The target is a STAS/SEC14 domain-containing protein from Flavobacteriaceae.

Target sequence: MIDNEDYTFKEVNIGKLQYNEKYIIAIFNEGVDINFKNFSEVATIIKSQFENRPFGFIANRVNSYSINLSDADRFNKTFPNVKAYAVVAHNSITERVFEIEERFFKFNRKSFRDLGGAIDWVENTLSCIE

Starting binder sequence: SDPETERLIRELSRALAGALRRPEPPSVIRQLRRALVAFVDYNPEYREDLAEVIRRLQEMIDA

Predicted complex (target, then binder):
């Protein structure tokens, strides 16, 4: 039995977040163009929850959205404690988008076809940092 | 030329062929087009290689 009630849930301007002491799962809104400015509400939650501790970020891409890749350097510098960045991609085009994005981001990034695999990878990656 | 970029271009061609057989939602196509435009802006040596793919994606969005 999996207990989803172990998560804190928040709605933000660009989507929905659920997080615990180790990682955060984000479902961003259909059609949003994510940039450093509209990510600020998410960033505030991340900084409050994790501070400078290693954590995982899981982008569950159930909706189609874009990321302003000219902001990637700012994201890389702002979140040096993201030690596992997982993308759950539900189709081959989303996987190609992930591969393009990889050229801009410096996070430890990996794509998955389902959320369970992403969570497992994030937890394993974080346990190895100790 | 960069082998990882050549592989990406081949995979894009394969993904585009798949999308013509089983069309994807316009939002998915827009997401890919935006990413490719950004990629070409940062890697202009691939502009010619990717121009046709980007144009086809726009046509799919407009259809």
């Amino acid at each position: 039995m999996i207990d989803n009630e172990d998560y804190t849930f928040k709605e933000v301007n660009i989507g929905k977040l659920q997080y615990n002491e180790k990682y955060i799962i984000a479902i961003f809104n259909e059609g949003v163009d994510i940039n450093f400015k509209n990510f600020s509400e998410v960033a505030t939650i991340i900084k409050s929850q994790f501070e400078n501790r290693p954590f995982g970020f899981i982008a569950n891409r159930v909706n189609s959205y874009s990321i302003n890749l000219s902001d990637a350097d700012r994201f890389n510098k702002t979140f040096p404690n993201v030690k596992a960045y997982a993308v759950v991609a539900h189709n081959s085009i989303t996987e190609r988008v992930f591969e393009i994005e990889e050229r801009f981001f410096k996070f430890n990034r990996k794509s998955f076809r389902d959320l369970g695999g992403a969570i497992d990878w994030v937890e394993n990656t974080l346990s190895c940092i100790e | 030329s960069d082998p990882e970029t050549e592989r990406l271009i081949r995979e894009l061609s394969r993904a585009l062929a798949g999308a013509l057989r089983r069309p994807e939602p316009p939002s998915v196509i827009r997401q890919l087009r935006r990413a490719l435009v950004a990629f070409v802006d940062y890697n202009p040596e691939y502009r010619e290689d990717l121009a046709e793919v980007i144009r086809r994606l726009q046509e799919m969005i407009d259809a």

Every structure and binding outcome here comes from computation, not experiment.

## Variant 1

The binder's second helix takes two swaps: R to Y at position 34 and A to W at position 35. R34 hydrogen-bonds to target S66, and A35 rests against target I100. Does this variant enhance binding over the parent sequence, the best design so far?

Prediction: No, it reduces binding. No reliable pose emerges, perhaps because the bulky rings crowd the interface.

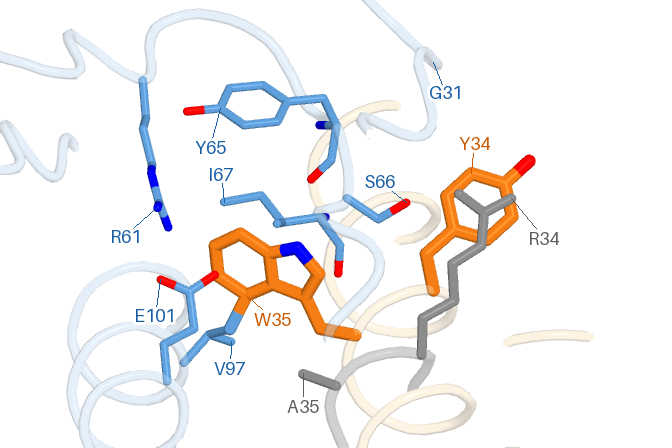
Swaps at 34 and 35 near target Y65, S66 and V97, with old side chains gray, new ones orange and target residues blue. In every panel, a dashed line is a polar contact in that particular model; the text counts only contacts that most of the models share.

## Variant 2

Also in helix 2, the swaps are V to R at position 28 and Q to I at position 31. V28 touches target I93; Q31 contacts target Y65 and V97, hydrogen-bonding to the Y65 backbone. Is this an improvement?

Prediction: Yes, and it becomes the parent sequence. R28 reaches target N91 as well as I93, while I31 lies against S64, Y65, S66 and V97. Broader packing may outweigh the lost hydrogen bond, though neither swap can be credited alone.

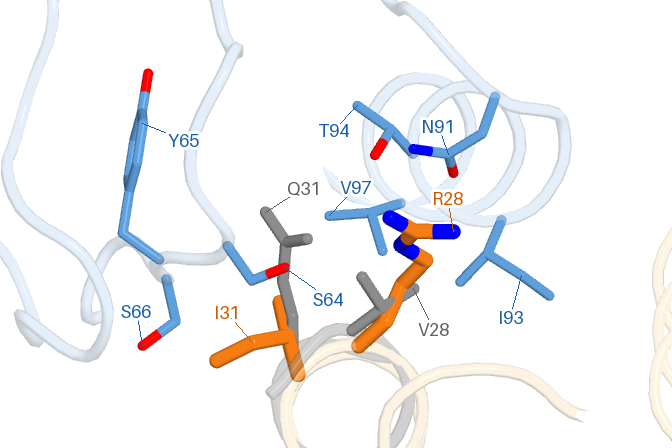
Swaps at 28 and 31 beside target Y65, N91, I93 and V97.

## Variant 3

In helix 1, E11 packs against target R96 and forms a salt bridge with it. Does swapping E to D at position 11 lose or gain affinity?

Prediction: Neither, so the parent sequence stays. D11 still touches R96 but loses the bridge and sits near the target's like-charged E99. A new contact from binder L32 to R96 may compensate.

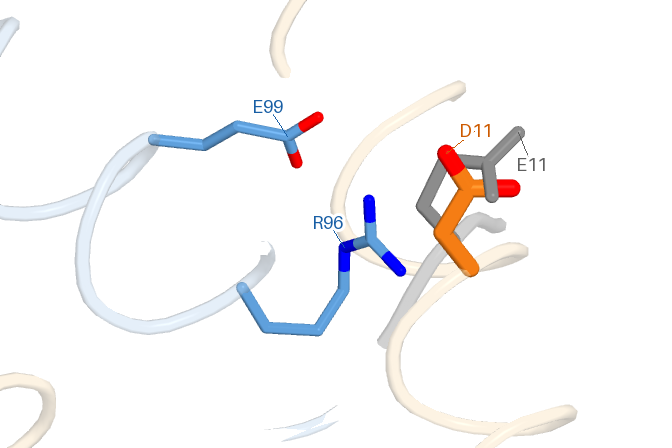
E to D at position 11, with target R96 and E99.

## Variant 4

Binder R28 lies against target N91 and I93. With R to S at position 28, does the variant bind more tightly?

Prediction: No, binding is weaker. Serine only grazes target S64 and I93, suggesting that arginine's reach matters.

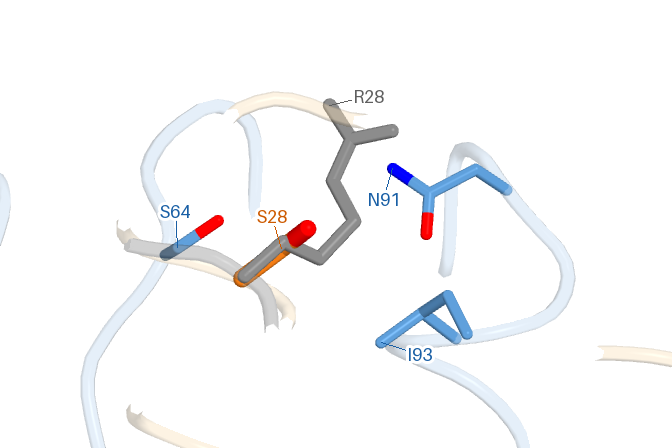
R to S at position 28, with target S64, N91 and I93.

## Variant 5

The swaps are E to N at position 4 and E to I at position 24. E4, in helix 1, brushes target R103; E24, in the loop, touches target I93. How does this variant compare with the parent sequence?

Prediction: It binds much more weakly, with no dependable pose. Both swaps remove a negative charge, but their effects cannot be separated.

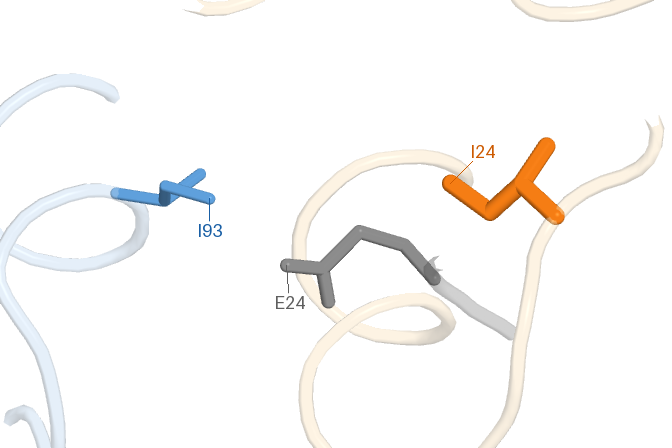
E to I at position 24, beside target I93.

## Variant 6

The binder's loop meets target I93 through E24. Does swapping E to D at position 24 weaken or strengthen the association?

Prediction: It weakens it. D24 keeps both the charge and the I93 contact, so the contacts leave this unexplained.

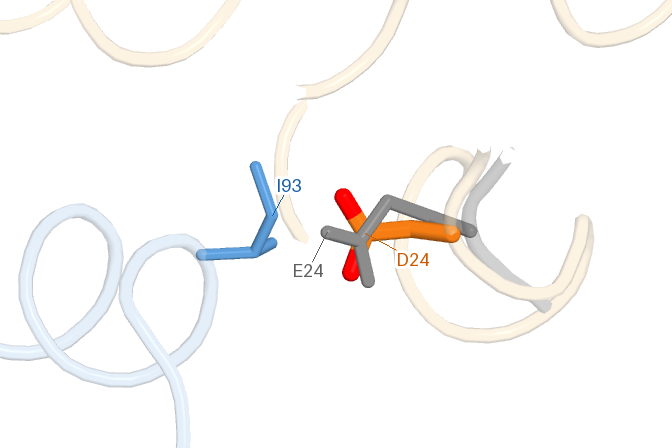
E to D at position 24, beside target I93.

## Variant 7

The swaps are R to N at position 28 and I to L at position 31. R28 touches target N91 and I93; I31 covers target S64, Y65, S66 and V97. Does this enhance binding?

Prediction: No, it reduces binding. N28 hydrogen-bonds to S64 but gives up N91, and L31 loses S64. Reduced packing may be responsible.

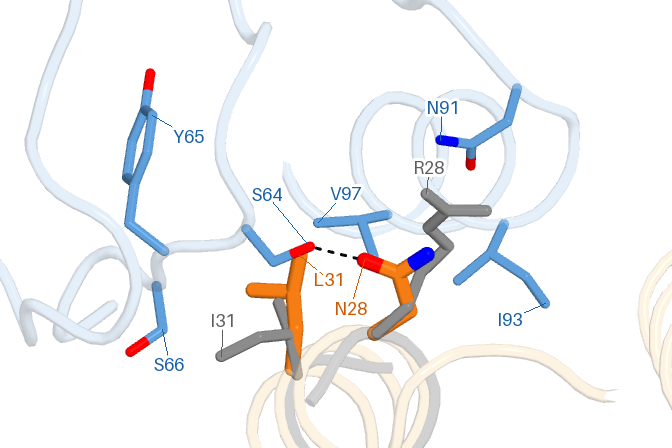
Swaps at 28 and 31 among target S64, Y65, N91 and I93.

## Variant 8

Binder L32, in helix 2, sits against target I93 and V97. Is L to I at position 32 an improvement?

Prediction: No, it is a step backward, without a trustworthy pose. Isoleucine branches closer to the backbone, which may suit this hydrophobic patch or the helix less well.

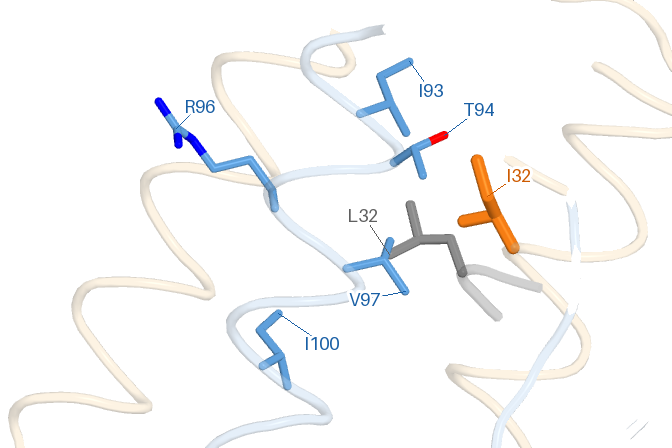
L to I at position 32, near target I93, V97 and I100.

## Variant 9

Further along helix 2, A38 touches target L69. Does A to E at position 38 lose or gain affinity?

Prediction: It loses a great deal, and the pose is uncertain. A larger, charged side chain probably fits poorly against leucine.

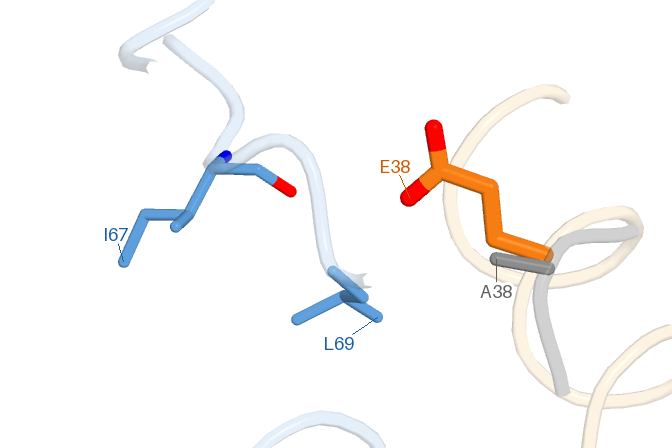
A to E at position 38, overlaid on the parent pose near target I67 and L69.

## Variant 10

Binder E11 makes its salt bridge with target R96. With E to S at position 11, does the variant bind more tightly?

Prediction: Yes, and it becomes the parent sequence. S11 hydrogen-bonds to both R96 and E99 of the target; a small, neutral hydroxyl plausibly suits these opposite charges. Binder L32 also gains contact with R96, and R34 with target D33.

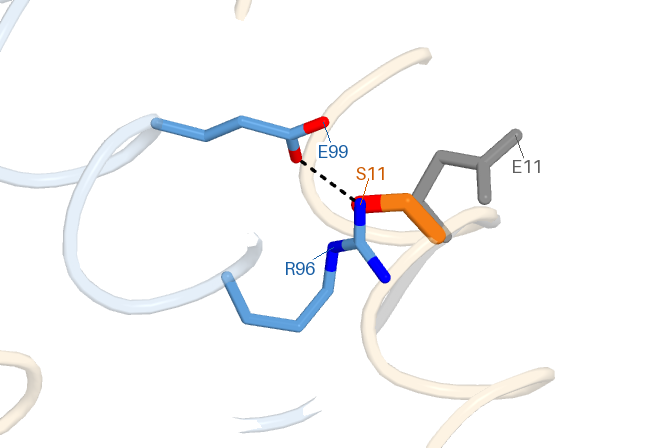
E to S at position 11, with target R96 and E99.

## Variant 11

The swaps are L to I at position 32 and R to S at position 34. L32 contacts target I93, R96 and V97. R34 touches target D33 and hydrogen-bonds to S66 and the backbone of target G31 and V32. How does binding compare?

Prediction: It is much weaker, with no credible pose. I32 was already unfavorable alone, and serine is probably too short to replace arginine's bonds.

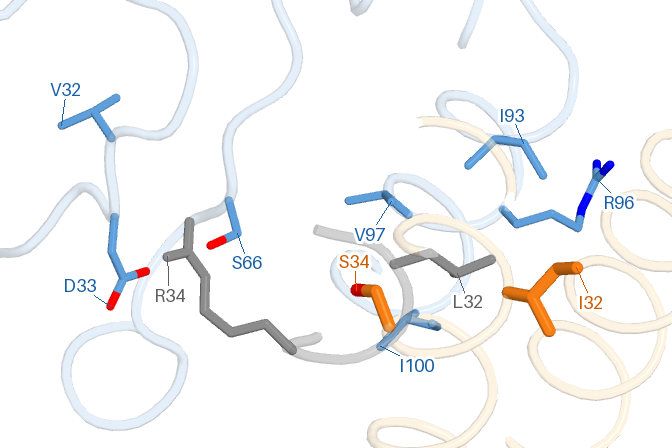
Swaps at 32 and 34, overlaid on the parent pose near target D33, S66, I93 and V97.

## Variant 12

The swaps are L to F at position 12 and R to Q at position 34. L12, in helix 1, leans on target R96; R34 bonds to target G31, V32 and S66. Does this weaken or strengthen the association?

Prediction: It weakens it greatly, leaving the pose in doubt. Added bulk at 12, lost bonds at 34, or both could be responsible.

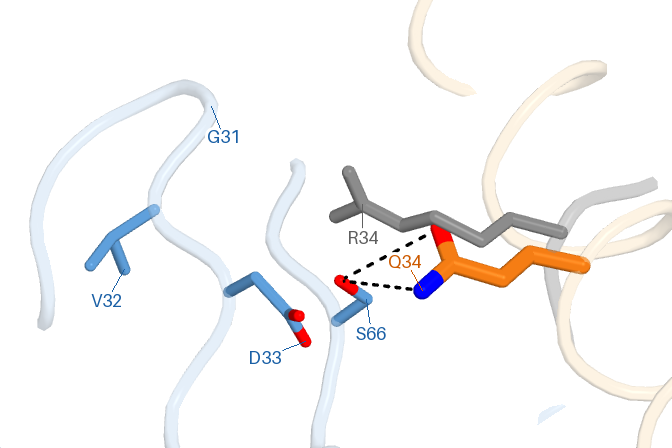
R to Q at position 34, near target G31, V32, D33 and S66.

## Variant 13

The swaps are S to A at position 11 and R to E at position 34. S11 bonds to target R96 and E99, and R34 to target G31, V32 and S66. Does this enhance binding?

Prediction: No, it sharply reduces binding. A11 touches R96 without hydrogen bonds, E34 merely brushes S66, and binder E4 loses a salt bridge to target R103. Target D33 may also repel the glutamate.

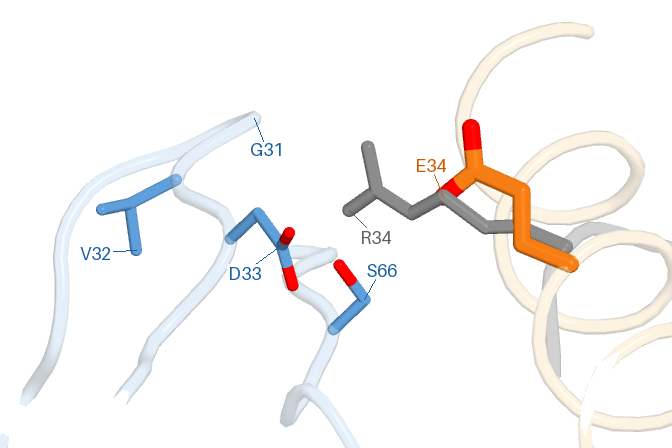
R to E at position 34, near target G31, V32, D33 and S66.

## Variant 14

The swaps are A to W at position 15 and I to N at position 31. A15, in helix 1, touches target R96; I31 covers target S64 to S66 and V97. Is this an improvement?

Prediction: No, it is a step backward. W15 adds contacts with target S92 and I93, and N31 hydrogen-bonds to S64 and the Y65 backbone. Lost packing, of position 31 against S66 and V97 and of binder S11 against R96, may outweigh these additions.

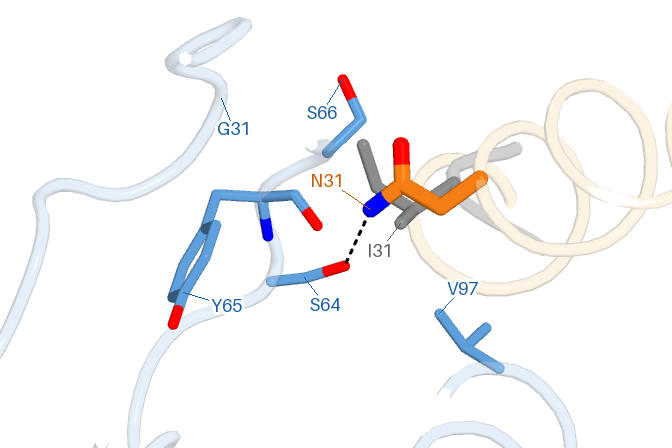
I to N at position 31, near target S64, Y65, S66 and V97.

## Variant 15

Binder Y42, in helix 2, contacts target L69, S70 and F104 and hydrogen-bonds to the S70 backbone. Does Y to L at position 42 lose or gain affinity?

Prediction: It gains a great deal and becomes the parent sequence. L42 keeps only L69 and F104. A compact, nonpolar side chain probably fits this hydrophobic pair better.

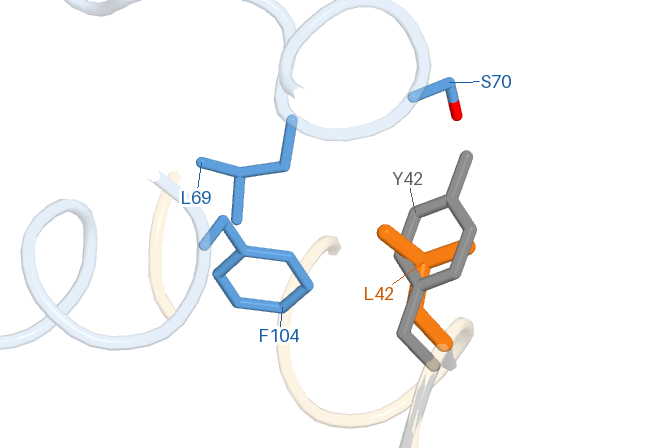
Y to L at position 42, with target L69, S70 and F104.

## Variant 16

Binder S11 hydrogen-bonds to target R96 and E99. With S to I at position 11, does the variant bind more tightly?

Prediction: No, binding is far weaker. I11 touches both without bonding, and binder L12 loses contact with R96. Nonpolar bulk seems ill suited to this charged spot.

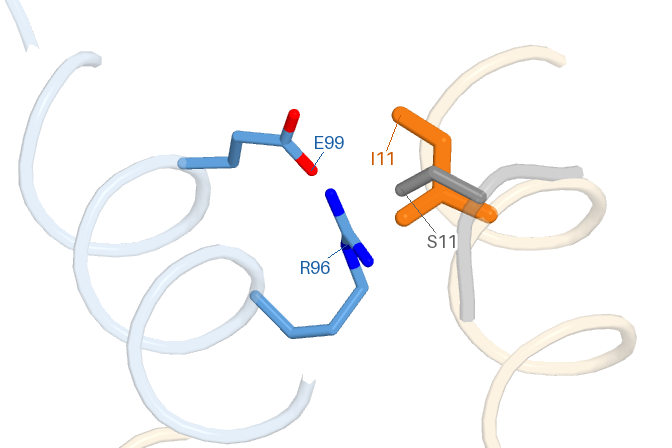
S to I at position 11, with target R96 and E99.

## Variant 17

The swaps are A to S at position 15 and L to N at position 42. A15 touches target R96, and L42 target L69 and F104. How does binding compare?

Prediction: It is much weaker. S15 bonds to R96, but N42 loses L69 and the pose shifts, breaking the links from binder E4, I29 and R34 to target R103, I93 and G31 respectively. Polarity at 42 is a plausible cause.

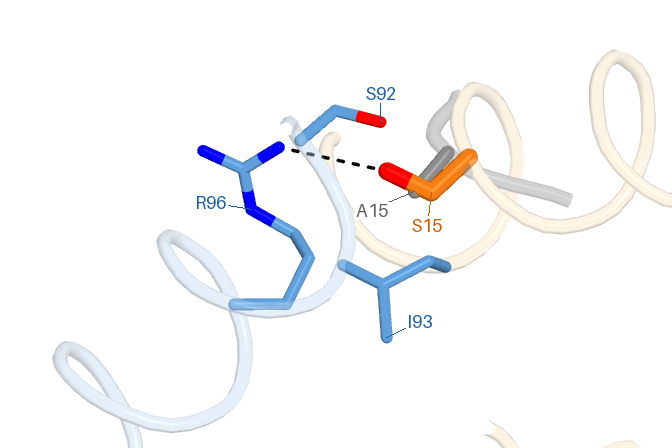
A to S at position 15, near target S92, I93 and R96.

## Variant 18

Binder R34 touches target D33 and bonds to target G31, V32 and S66. Does R to Q at position 34 alone weaken or strengthen the association?

Prediction: It weakens it. Q34 only skims S66, suggesting that this target loop needs arginine's length and hydrogen-bond donors.

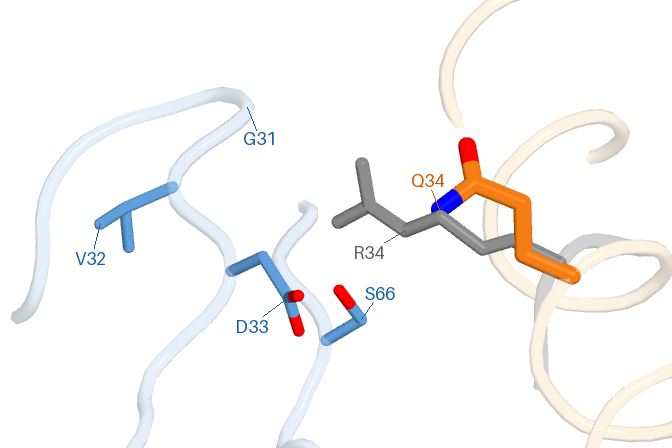
R to Q at position 34, near target G31, V32, D33 and S66.

## Variant 19

The swaps are R to K at position 28 and L to E at position 42. R28 contacts target N91 and I93, and L42 target L69 and F104. Does this enhance binding?

Prediction: No, it greatly reduces binding. The binder adopts a different pose, where neither new residue holds a lasting contact. Charge at the hydrophobic site may be the cause, though lysine could contribute.

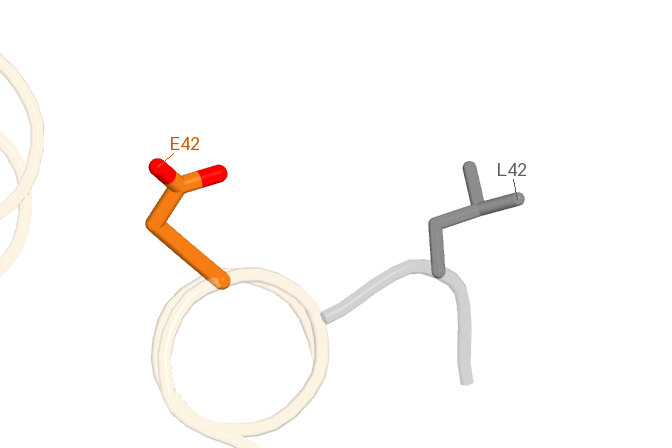
L to E at position 42, with the old binder overlaid on the new pose and no target residue near enough to draw.

## What the target wants

The best design is variant 15, carrying E to S at position 11, V to R at position 28, Q to I at position 31 and Y to L at position 42. It is predicted to bind far better than the start, with a confidently modelled interface.

Final binder sequence: SDPETERLIRSLSRALAGALRRPEPPSRIRILRRALVAFVDLNPEYREDLAEVIRRLQEMIDA

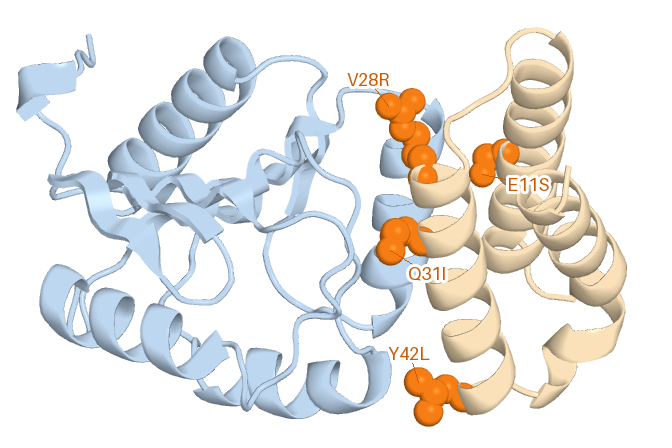
The final complex, target pale blue and binder pale orange, with changed side chains as orange spheres.

The predictions favor a nonpolar face on binder helix 2: I31 against target S64 to S66, L32 against I93 and V97, a small A38 against L69, and L42 against L69 and F104. Binder L8, A35, L36 and F39 cover target I100, though none was tested alone.

Around that core, they favor serine at 11 for target R96 and E99, glutamate at 24 beside I93, a long arginine at 28 for N91 and I93, and arginine at 34 for the target's G31 to D33 loop and S66. Binder E4 and T5 supply polar links to target R103.

They disfavor shorter side chains at 24, 28 and 34, isoleucine at 11 or 32, and glutamate at 38. Paired swaps also caution, less conclusively, against large rings at 12, 15 or 35 and against asparagine or glutamate at 42.